Scientist: The target is Parkinson disease protein 7.

Target sequence: MASKRALVILAKGAEEMETVIPVDVMRRAGIKVTVAGLAGKDPVQCSRDVVICPDASLEDAKKEGPYDVVVLPGGNLGAQNLSESAAVKEILKEQENRKGLIAAICAGPTALLAHEIGFGSKVTTHPLAKDKMMNGGHYTYSENRVEKDGLILTSRGPGTSFEFALAIVEALNGKEVAAQVKAPLVLKD

Starting minibinder sequence: SYGGYSEAEVRARVRQVVGDYLFDYMEEYAHLTDEEIEALRAELYAMLLAMVESGEVSMEELFQ

Co-folded model of the target and the binder:
């Protein structure tokens, strides 16, 4: 009965649609979402120059863990910043160890590779990130718009952001809640 | 011959180098369709492999 909790890790260069759409959709589902700034609480400049104010620094948000899902937006620079962060590695390893959901979209899944998370899983990415993700042969690649293999949920890009977000809602709150959230969004079938 | 590397190893490294390039320039190519990306990948792969086979790119350069 307690509301599920989500951590969205926001780095400079993040893709705006892949950040904001999951936040919006998860909050519609009653999920308590924290947007955590990788570099602190300061406003974050995203890939198309939208500036997003985090809810908290990642440092502070980590203290309020654990979360039912950890979400990694894409954006090429954003994903590189996530990949280079020791704090992100620690959070992802802890989430994997507790068997919690990890969701990544577009270039974001490459941070899973960088931190050695979910090896053996079937994953998808943005098509331009495919070869990078497949370096070393640690994953099986999918061209599905959303792919879920156990605790690893992945999607392809800004155009799949709603599908990605609704898959998170389904994983946390079930198919009926996901359908109820979806209906008023007026999505094209 | 490829300097002690197998043909399979060279081809895999060429794919990796092309993949890293596509990732690094992801924003420049963000407007392309999936089919256009596949065509670009194939063109870059063929070009780099030809440069390797001609000696224009050495094994040391390729595997650095």
């Amino acid at each position: 009965m307690a509301s599920k909790r989500a951590l969205v890790i926001l780095a400079k260069g993040a893709e705006e649609m892949e950040t904001v759409i999951p936040v919006d959709v998860m909050r519609r589902a009653g999920i308590k979402v924290t947007v955590a700034g990788l570099a602190g609480k300061d406003p974050v400049q995203c890939s198309r120059d939208v500036v997003i104010c985090p809810d908290a620094s990642l440092e502070d948000a980590k203290k309020e863990g654990p979360y039912d899902v950890v979400v990694l937006p894409g954006g090429n620079l954003g994903a590189q910043n996530l990949s280079e962060s020791a704090a992100v590695k620690e959070i992802l390893k802890e989430q994997e160890n507790r068997k919690g959901l990890i969701a990544a979209i577009c270039a974001g899944p490459t941070a899973l590779l960088a931190h050695e998370i979910g090896f053996g899983s079937k994953v998808t990415t943005h098509p331009l990130a495919k070869d990078k993700m497949m370096n070393g042969g640690h994953y099986t690649y999918s061209e599905n718009r959303v792919e879920k293999d156990g605790l690893i949920l992945t999607s392809r890009g800004p155009g799949t952001s709603f599908e990605f977000a609704l898959a998170i809602v389904e994983a946390l709150n079930g198919k009926e809640v996901a359908a109820q959230v979806k209906a008023p969004l007026v999505l094209k079938d | 011959s490829y300097g002690g590397y197998s043909e399979a190893e060279v081809r895999a490294r060429v794919r990796q180098v092309v993949g890293d390039y596509l990732f690094d320039y992801m924003e420049e190519y963000a407007h392309l369709t999936d089919e256009e990306i596949e065509a670009l990948r194939a063109e870059l792969y063929a070009m780099l492999l030809a440069m390797v086979e001609s000696g224009e790119v050495s094994m040391e350069e390729l595997f650095q």

Colleague: None of these binders has been made or tested, so every structure and binding effect is a prediction.

Scientist: The first step is Gly19 to Phe in the binder's first helix, where the glycine only grazes the target's Asp131. What is the effect on affinity?

Colleague: Predicted affinity falls sharply, and the variant has no reliable placement on the target. There may be too little room here for a large ring. Gly19 stays.

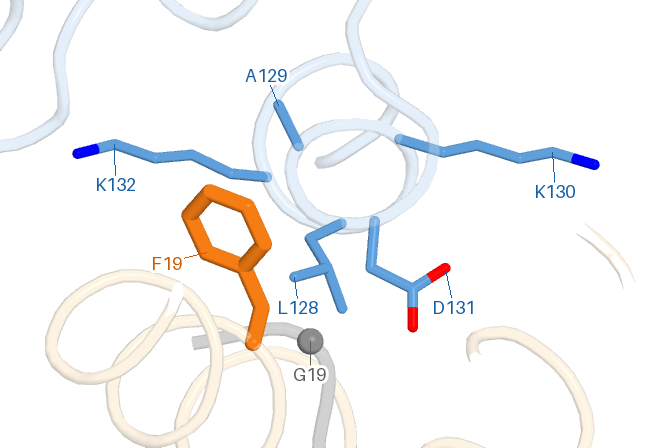
Gly19 to Phe near target residues Leu128 through Lys132, with the old side chain gray, the new one orange and the target's residues blue. Dashes in these pictures mark polar contacts in a single prediction; some don't hold up in repeat predictions, and the text doesn't count them.

Scientist: Next is Ala42 to Arg in the binder's second helix. The alanine makes no lasting contact with the target. How would you summarise the consequence?

Colleague: Binding is predicted to be enhanced, and Arg42 is carried forward. The arginine makes no lasting contact either, but binder Asp24 gains a backbone hydrogen bond to target Asn76, and binder Met26 now rests against target Ala129. The benefit may be indirect, since contacts at position 42 don't explain it.

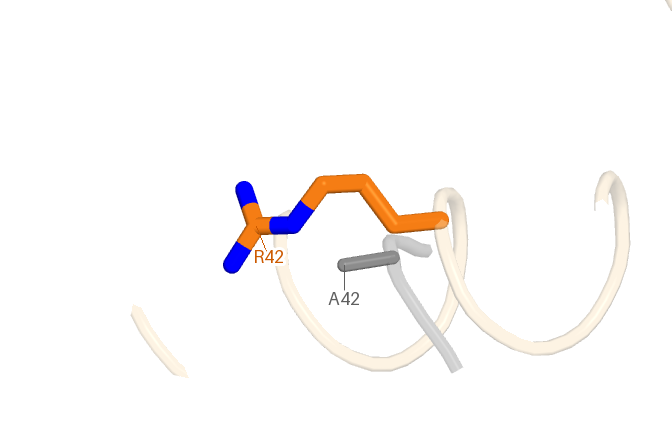
Ala42 to Arg, with no target residue close enough to be drawn.

Scientist: In the same helix, binder Asp34 forms a salt bridge with target Arg156. How would you describe the impact of Asp34 to Glu?

Colleague: Positive, by the prediction, so Glu34 joins Arg42 in the best design so far. It keeps the salt bridge and also packs against target Pro127, despite lying near the like charge of target Glu143. The extra methylene probably lets it reach both partners. Elsewhere, binder Asp20 hydrogen-bonds to target Asn135, binder Phe23 trades packing on target Asn76 for Gln80, and the contacts gained in the previous step disappear.

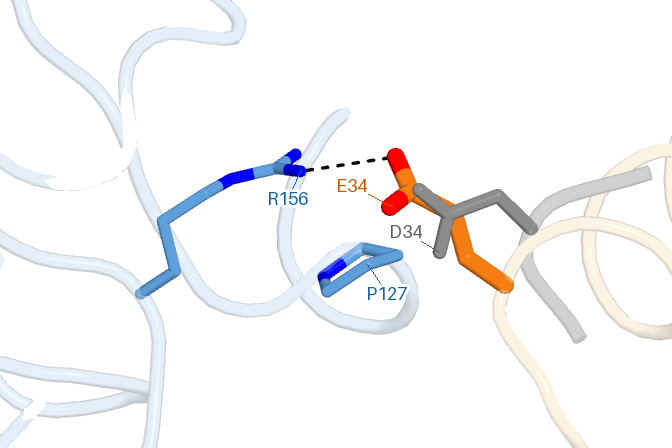
Asp34 to Glu, with the target's Pro127 and Arg156.

Scientist: Now Glu34 to Trp, replacing that partner of target Pro127 and Arg156. Is it an improvement or a regression over the best design so far?

Colleague: A large predicted regression, with no convincing bound arrangement. Tryptophan cannot form the salt bridge, and its bulk may be hard to accommodate.

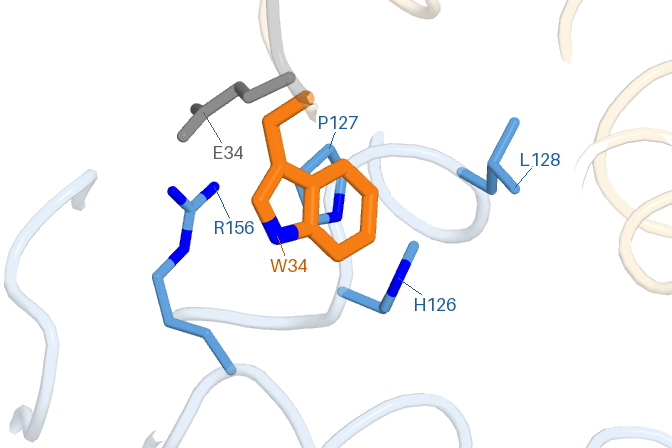
Glu34 to Trp overlaid on the earlier design's pose, with the target's His126, Pro127, Leu128 and Arg156.

Scientist: Leu22, in the binder's first helix, lies against target Leu128. What does Leu22 to Glu do to affinity?

Colleague: Computed affinity drops steeply, and the binder's position becomes uncertain. A carboxylate pressed against leucine would give up water without gaining a polar partner, which is the likely problem.

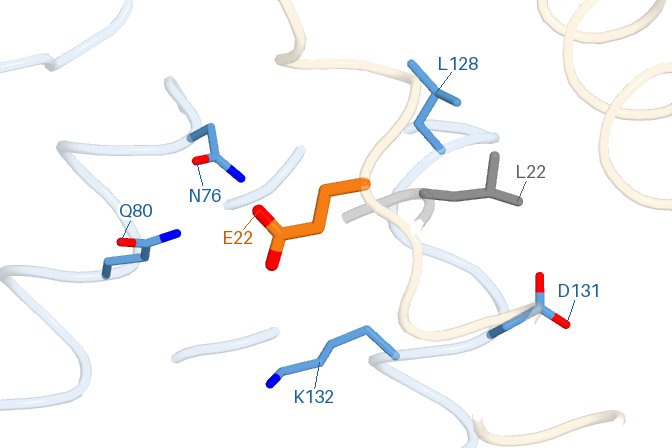
Leu22 to Glu overlaid on the earlier design's pose, with target residues including Leu128, Asp131 and Lys132.

Scientist: Ile37, in the binder's second helix, touches target Pro127 and Leu128. Can you sum up Ile37 to Phe?

Colleague: Greatly reduced binding is predicted, and no dependable complex emerges. Both side chains are hydrophobic, so shape probably matters: a broad, flat ring may not fit where the compact, branched isoleucine does.

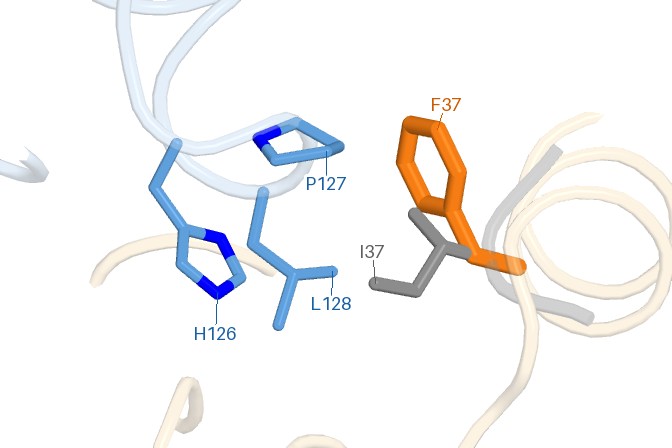
Ile37 to Phe, with the target's His126, Pro127 and Leu128.

Scientist: Back to binder Glu34, which meets target Pro127 and pairs with Arg156. What impact does Glu34 to Leu have?

Colleague: Negative, according to the prediction. Leucine still touches Pro127 and removes the like charge near target Glu143, but it loses the salt bridge. That suggests pairing with Arg156 is worth more than relieving the repulsion. Glu34 stays.

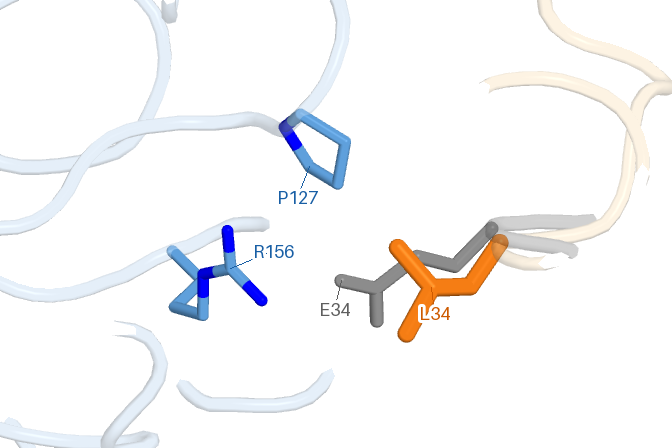
Glu34 to Leu, with the target's Pro127 and Arg156.

Scientist: Arg41, in the binder's second helix, hydrogen-bonds to the backbone of target Pro127. It also lies against target Asp131 and forms a salt bridge with it. Is Arg41 to Tyr an improvement or a regression?

Colleague: A regression in modelled binding. Tyrosine still rests on Asp131, but the hydrogen bond and salt bridge are gone. Packing alone apparently cannot replace arginine's charged, hydrogen-donating tip.

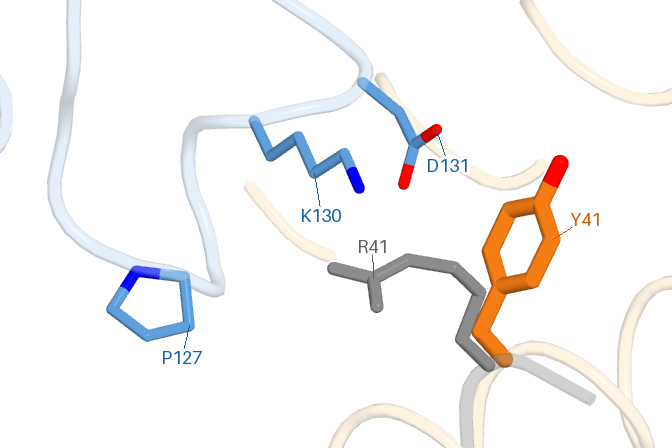
Arg41 to Tyr, with the target's Pro127, Lys130 and Asp131.

Scientist: Glu27, in the binder's first helix, has a salt bridge with target Arg48. How does Glu27 to Trp affect affinity?

Colleague: Affinity is expected to decrease greatly. The tryptophan lies against target Ser47 and Arg48, and binder Phe23 regains its packing on target Asn76. The salt bridge is lost, though that need not be the cause. A bulky aromatic may simply sit poorly against this polar loop.

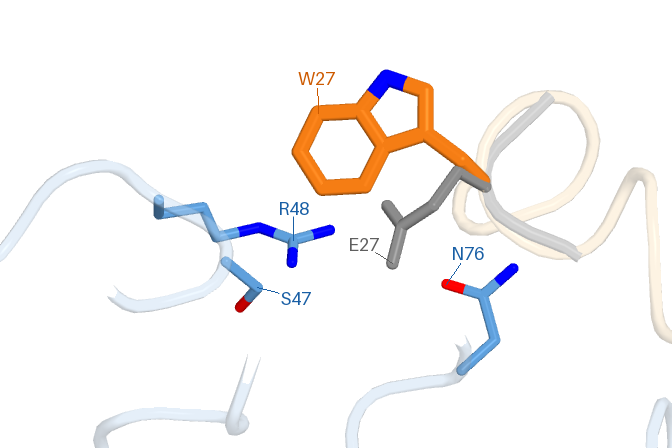
Glu27 to Trp, with the target's Ser47, Arg48 and Asn76.

Scientist: Then comes Arg41 to Pro, at the binder's link to target Pro127 and Asp131. What is the consequence for binding?

Colleague: Predicted binding is much reduced, and the binder finds no well-defined position. Proline cannot supply arginine's polar contacts, and because it lacks a backbone amide hydrogen, it probably disturbs the second helix too. Arg41 stays.

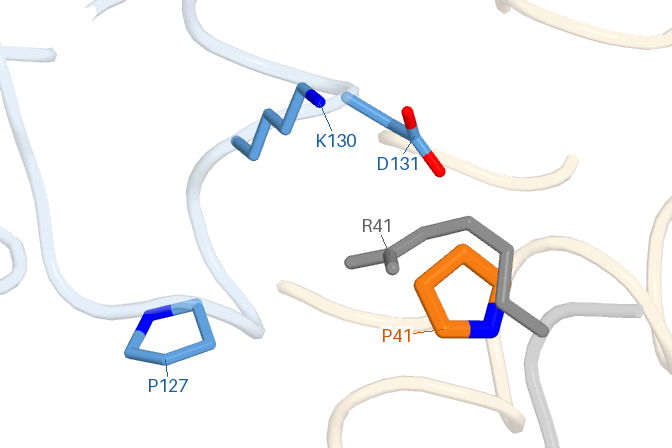
Arg41 to Pro, with the target's Pro127, Lys130 and Asp131.

Scientist: How would you describe the impact of Ile37 to Leu, where the binder's isoleucine spans target Pro127 and Leu128?

Colleague: Strongly negative in the prediction. Leucine keeps the Leu128 contact but loses Pro127, while binder Phe23 picks up packing on target Asn76. As with phenylalanine, being hydrophobic isn't enough. Isoleucine's branch close to the backbone may be what fits this spot.

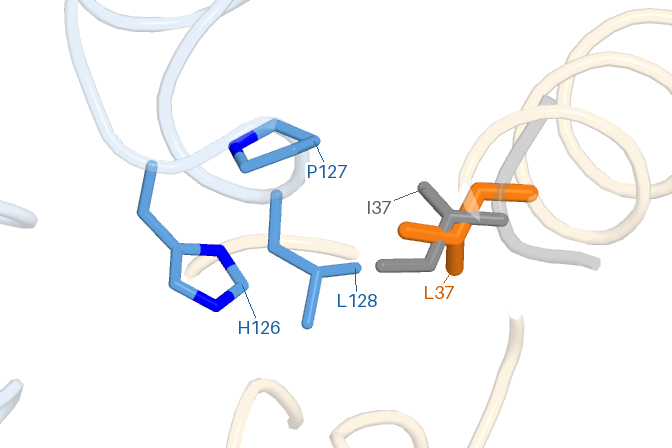
Ile37 to Leu, with the target's His126, Pro127 and Leu128.

Scientist: Leu22 to Ala changes another binder residue resting on target Leu128. Is that an improvement or a regression?

Colleague: A predicted regression. Alanine only brushes Leu128. Binder Asp20 loses its hydrogen bond to target Asn135. Binder Arg41 loses its hydrogen bond to target Pro127 and its packing on Asp131, and comes near the like charge of target Lys130. Leucine's nonpolar bulk seems to help seat the surrounding interface, and Leu22 stays.

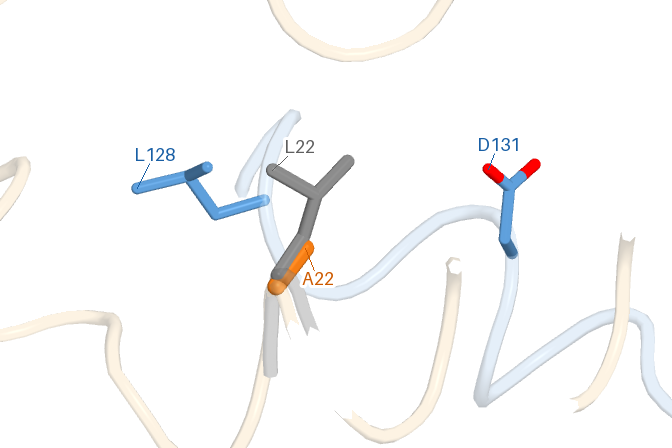
Leu22 to Ala, with the target's Leu128 and Asp131.

Scientist: Met26, in the binder's first helix, nestles among target Asn76, Ala107, His126 and Leu128. What is the effect of Met26 to His on affinity?

Colleague: Modelled affinity decreases sharply. Histidine loses Ala107 while keeping the other neighbours. Binder Phe23 gains packing on target Asn76, but binder Asp20 loses its bond to target Asn135, and binder Arg41 approaches target Lys130. A rigid, polar ring probably cannot reach in as the flexible methionine does.

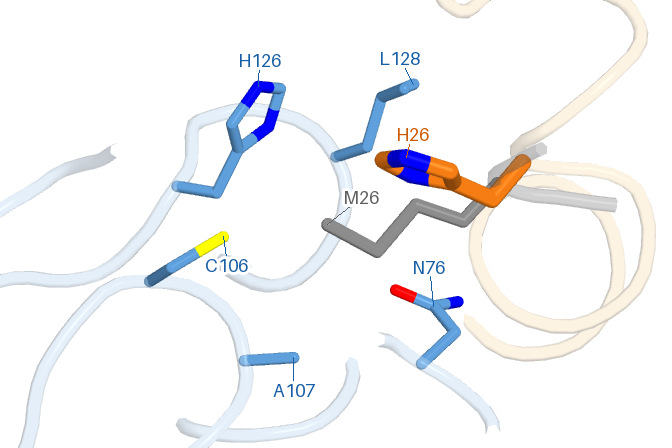
Met26 to His, with the target's Asn76, Cys106, Ala107, His126 and Leu128.

Scientist: Now Glu27 to Lys, where the binder's glutamate pairs with target Arg48. How would you summarise this mutation?

Colleague: Enhanced binding is predicted, and Lys27 enters the best design so far. The salt bridge gives way to a hydrogen bond with the backbone of target Ser47. Target Asn76 gains packing from binder Phe23 and a backbone hydrogen bond from binder Asp24. Meanwhile, Phe23 leaves target Gln80, and binder Asp20 loses its bond to target Asn135. The slender lysine may suit the loop by reaching a backbone carbonyl, letting the helix settle against Asn76. The salt bridge appears dispensable.

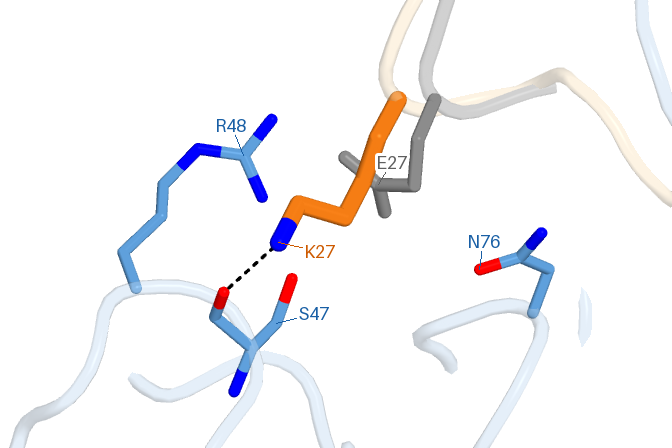
Glu27 to Lys, with the target's Ser47, Arg48 and Asn76.

Scientist: In that design, Asp20 in the binder's first helix only skims target Lys132 and Asn135. What impact does Asp20 to Glu have?

Colleague: Negligible, most likely: predicted binding is about the same, so Asp20 stays. The longer glutamate lies against Lys132 and forms a salt bridge with it. Perhaps the cost of shedding water and ordering flexible side chains cancels the gain.

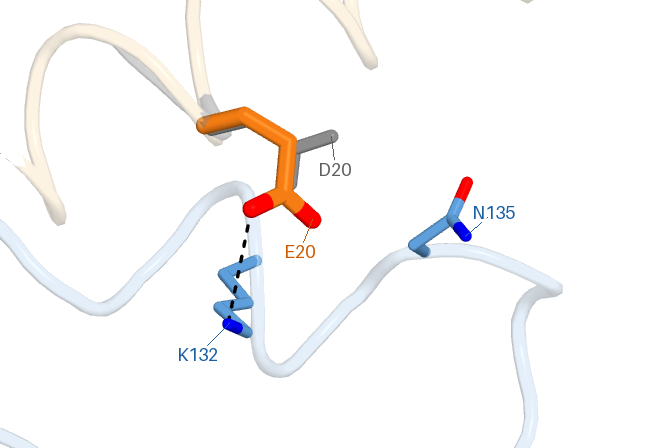
Asp20 to Glu, with the target's Lys132 and Asn135.

Scientist: And Met26 to Gln, at the binder's contact with target Asn76, Ala107, His126 and Leu128? Is it an improvement or a regression?

Colleague: A large regression in expected binding, with no trustworthy placement on the target. Glutamine is close to methionine in length but ends in a polar amide. Together with the histidine result, that suggests this site needs a nonpolar side chain.

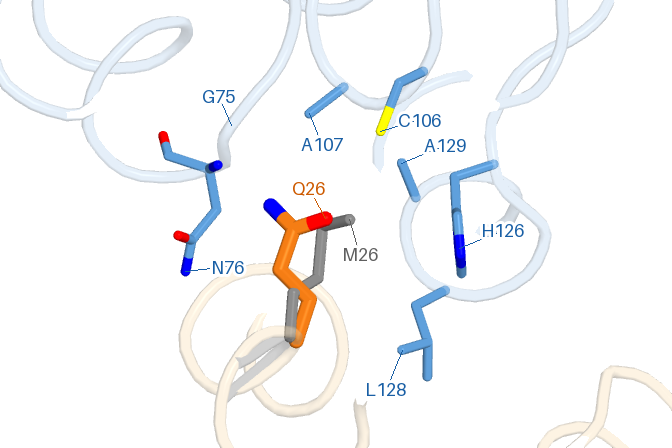
Met26 to Gln overlaid on the earlier design's pose, with target residues including Asn76, Ala107, His126 and Leu128.

Scientist: Which design is the best overall?

Colleague: The one carrying Ala42 to Arg, Asp34 to Glu and Glu27 to Lys. It is predicted to bind far better than the starting design, and its interface is modelled with confidence.

Final sequence: SYGGYSEAEVRARVRQVVGDYLFDYMKEYAHLTEEEIEALRRELYAMLLAMVESGEVSMEELFQ

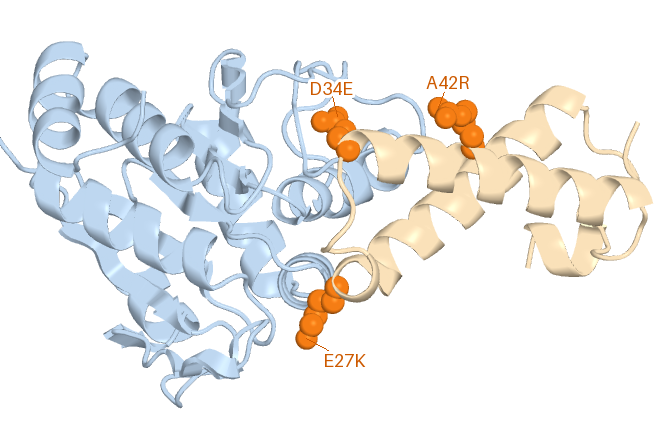
The whole final complex, with the target pale blue, the binder pale orange and the side chains that differ from the start as orange spheres.

Scientist: So what does this target want from a binder?

Colleague: The predictions favor a closely fitted nonpolar patch around target Leu128, made from leucine at binder position 22, methionine at 26 reaching target Ala107, and isoleucine at 37 reaching target Pro127. Binder Tyr29 also touches Leu128, and binder Phe23 packs broadly on target Asn76, Ala107, Thr110, Ala129 and Lys132, though no mutation probes either one.

Around that patch, they favor long, charged side chains on the binder: glutamate at 34 for target Arg156, arginine at 41 for target Asp131 and the Pro127 backbone, and lysine at 27 for the backbone of target Ser47. Arginine at 42 is favored without a steady contact, while an added salt bridge from position 20 brings no clear gain.

They disfavor polar residues at binder positions 22 and 26, shortening 22 to alanine, leucine at 34 or 37, proline at 41, and the aromatic replacements tried at 19, 27, 34, 37 and 41.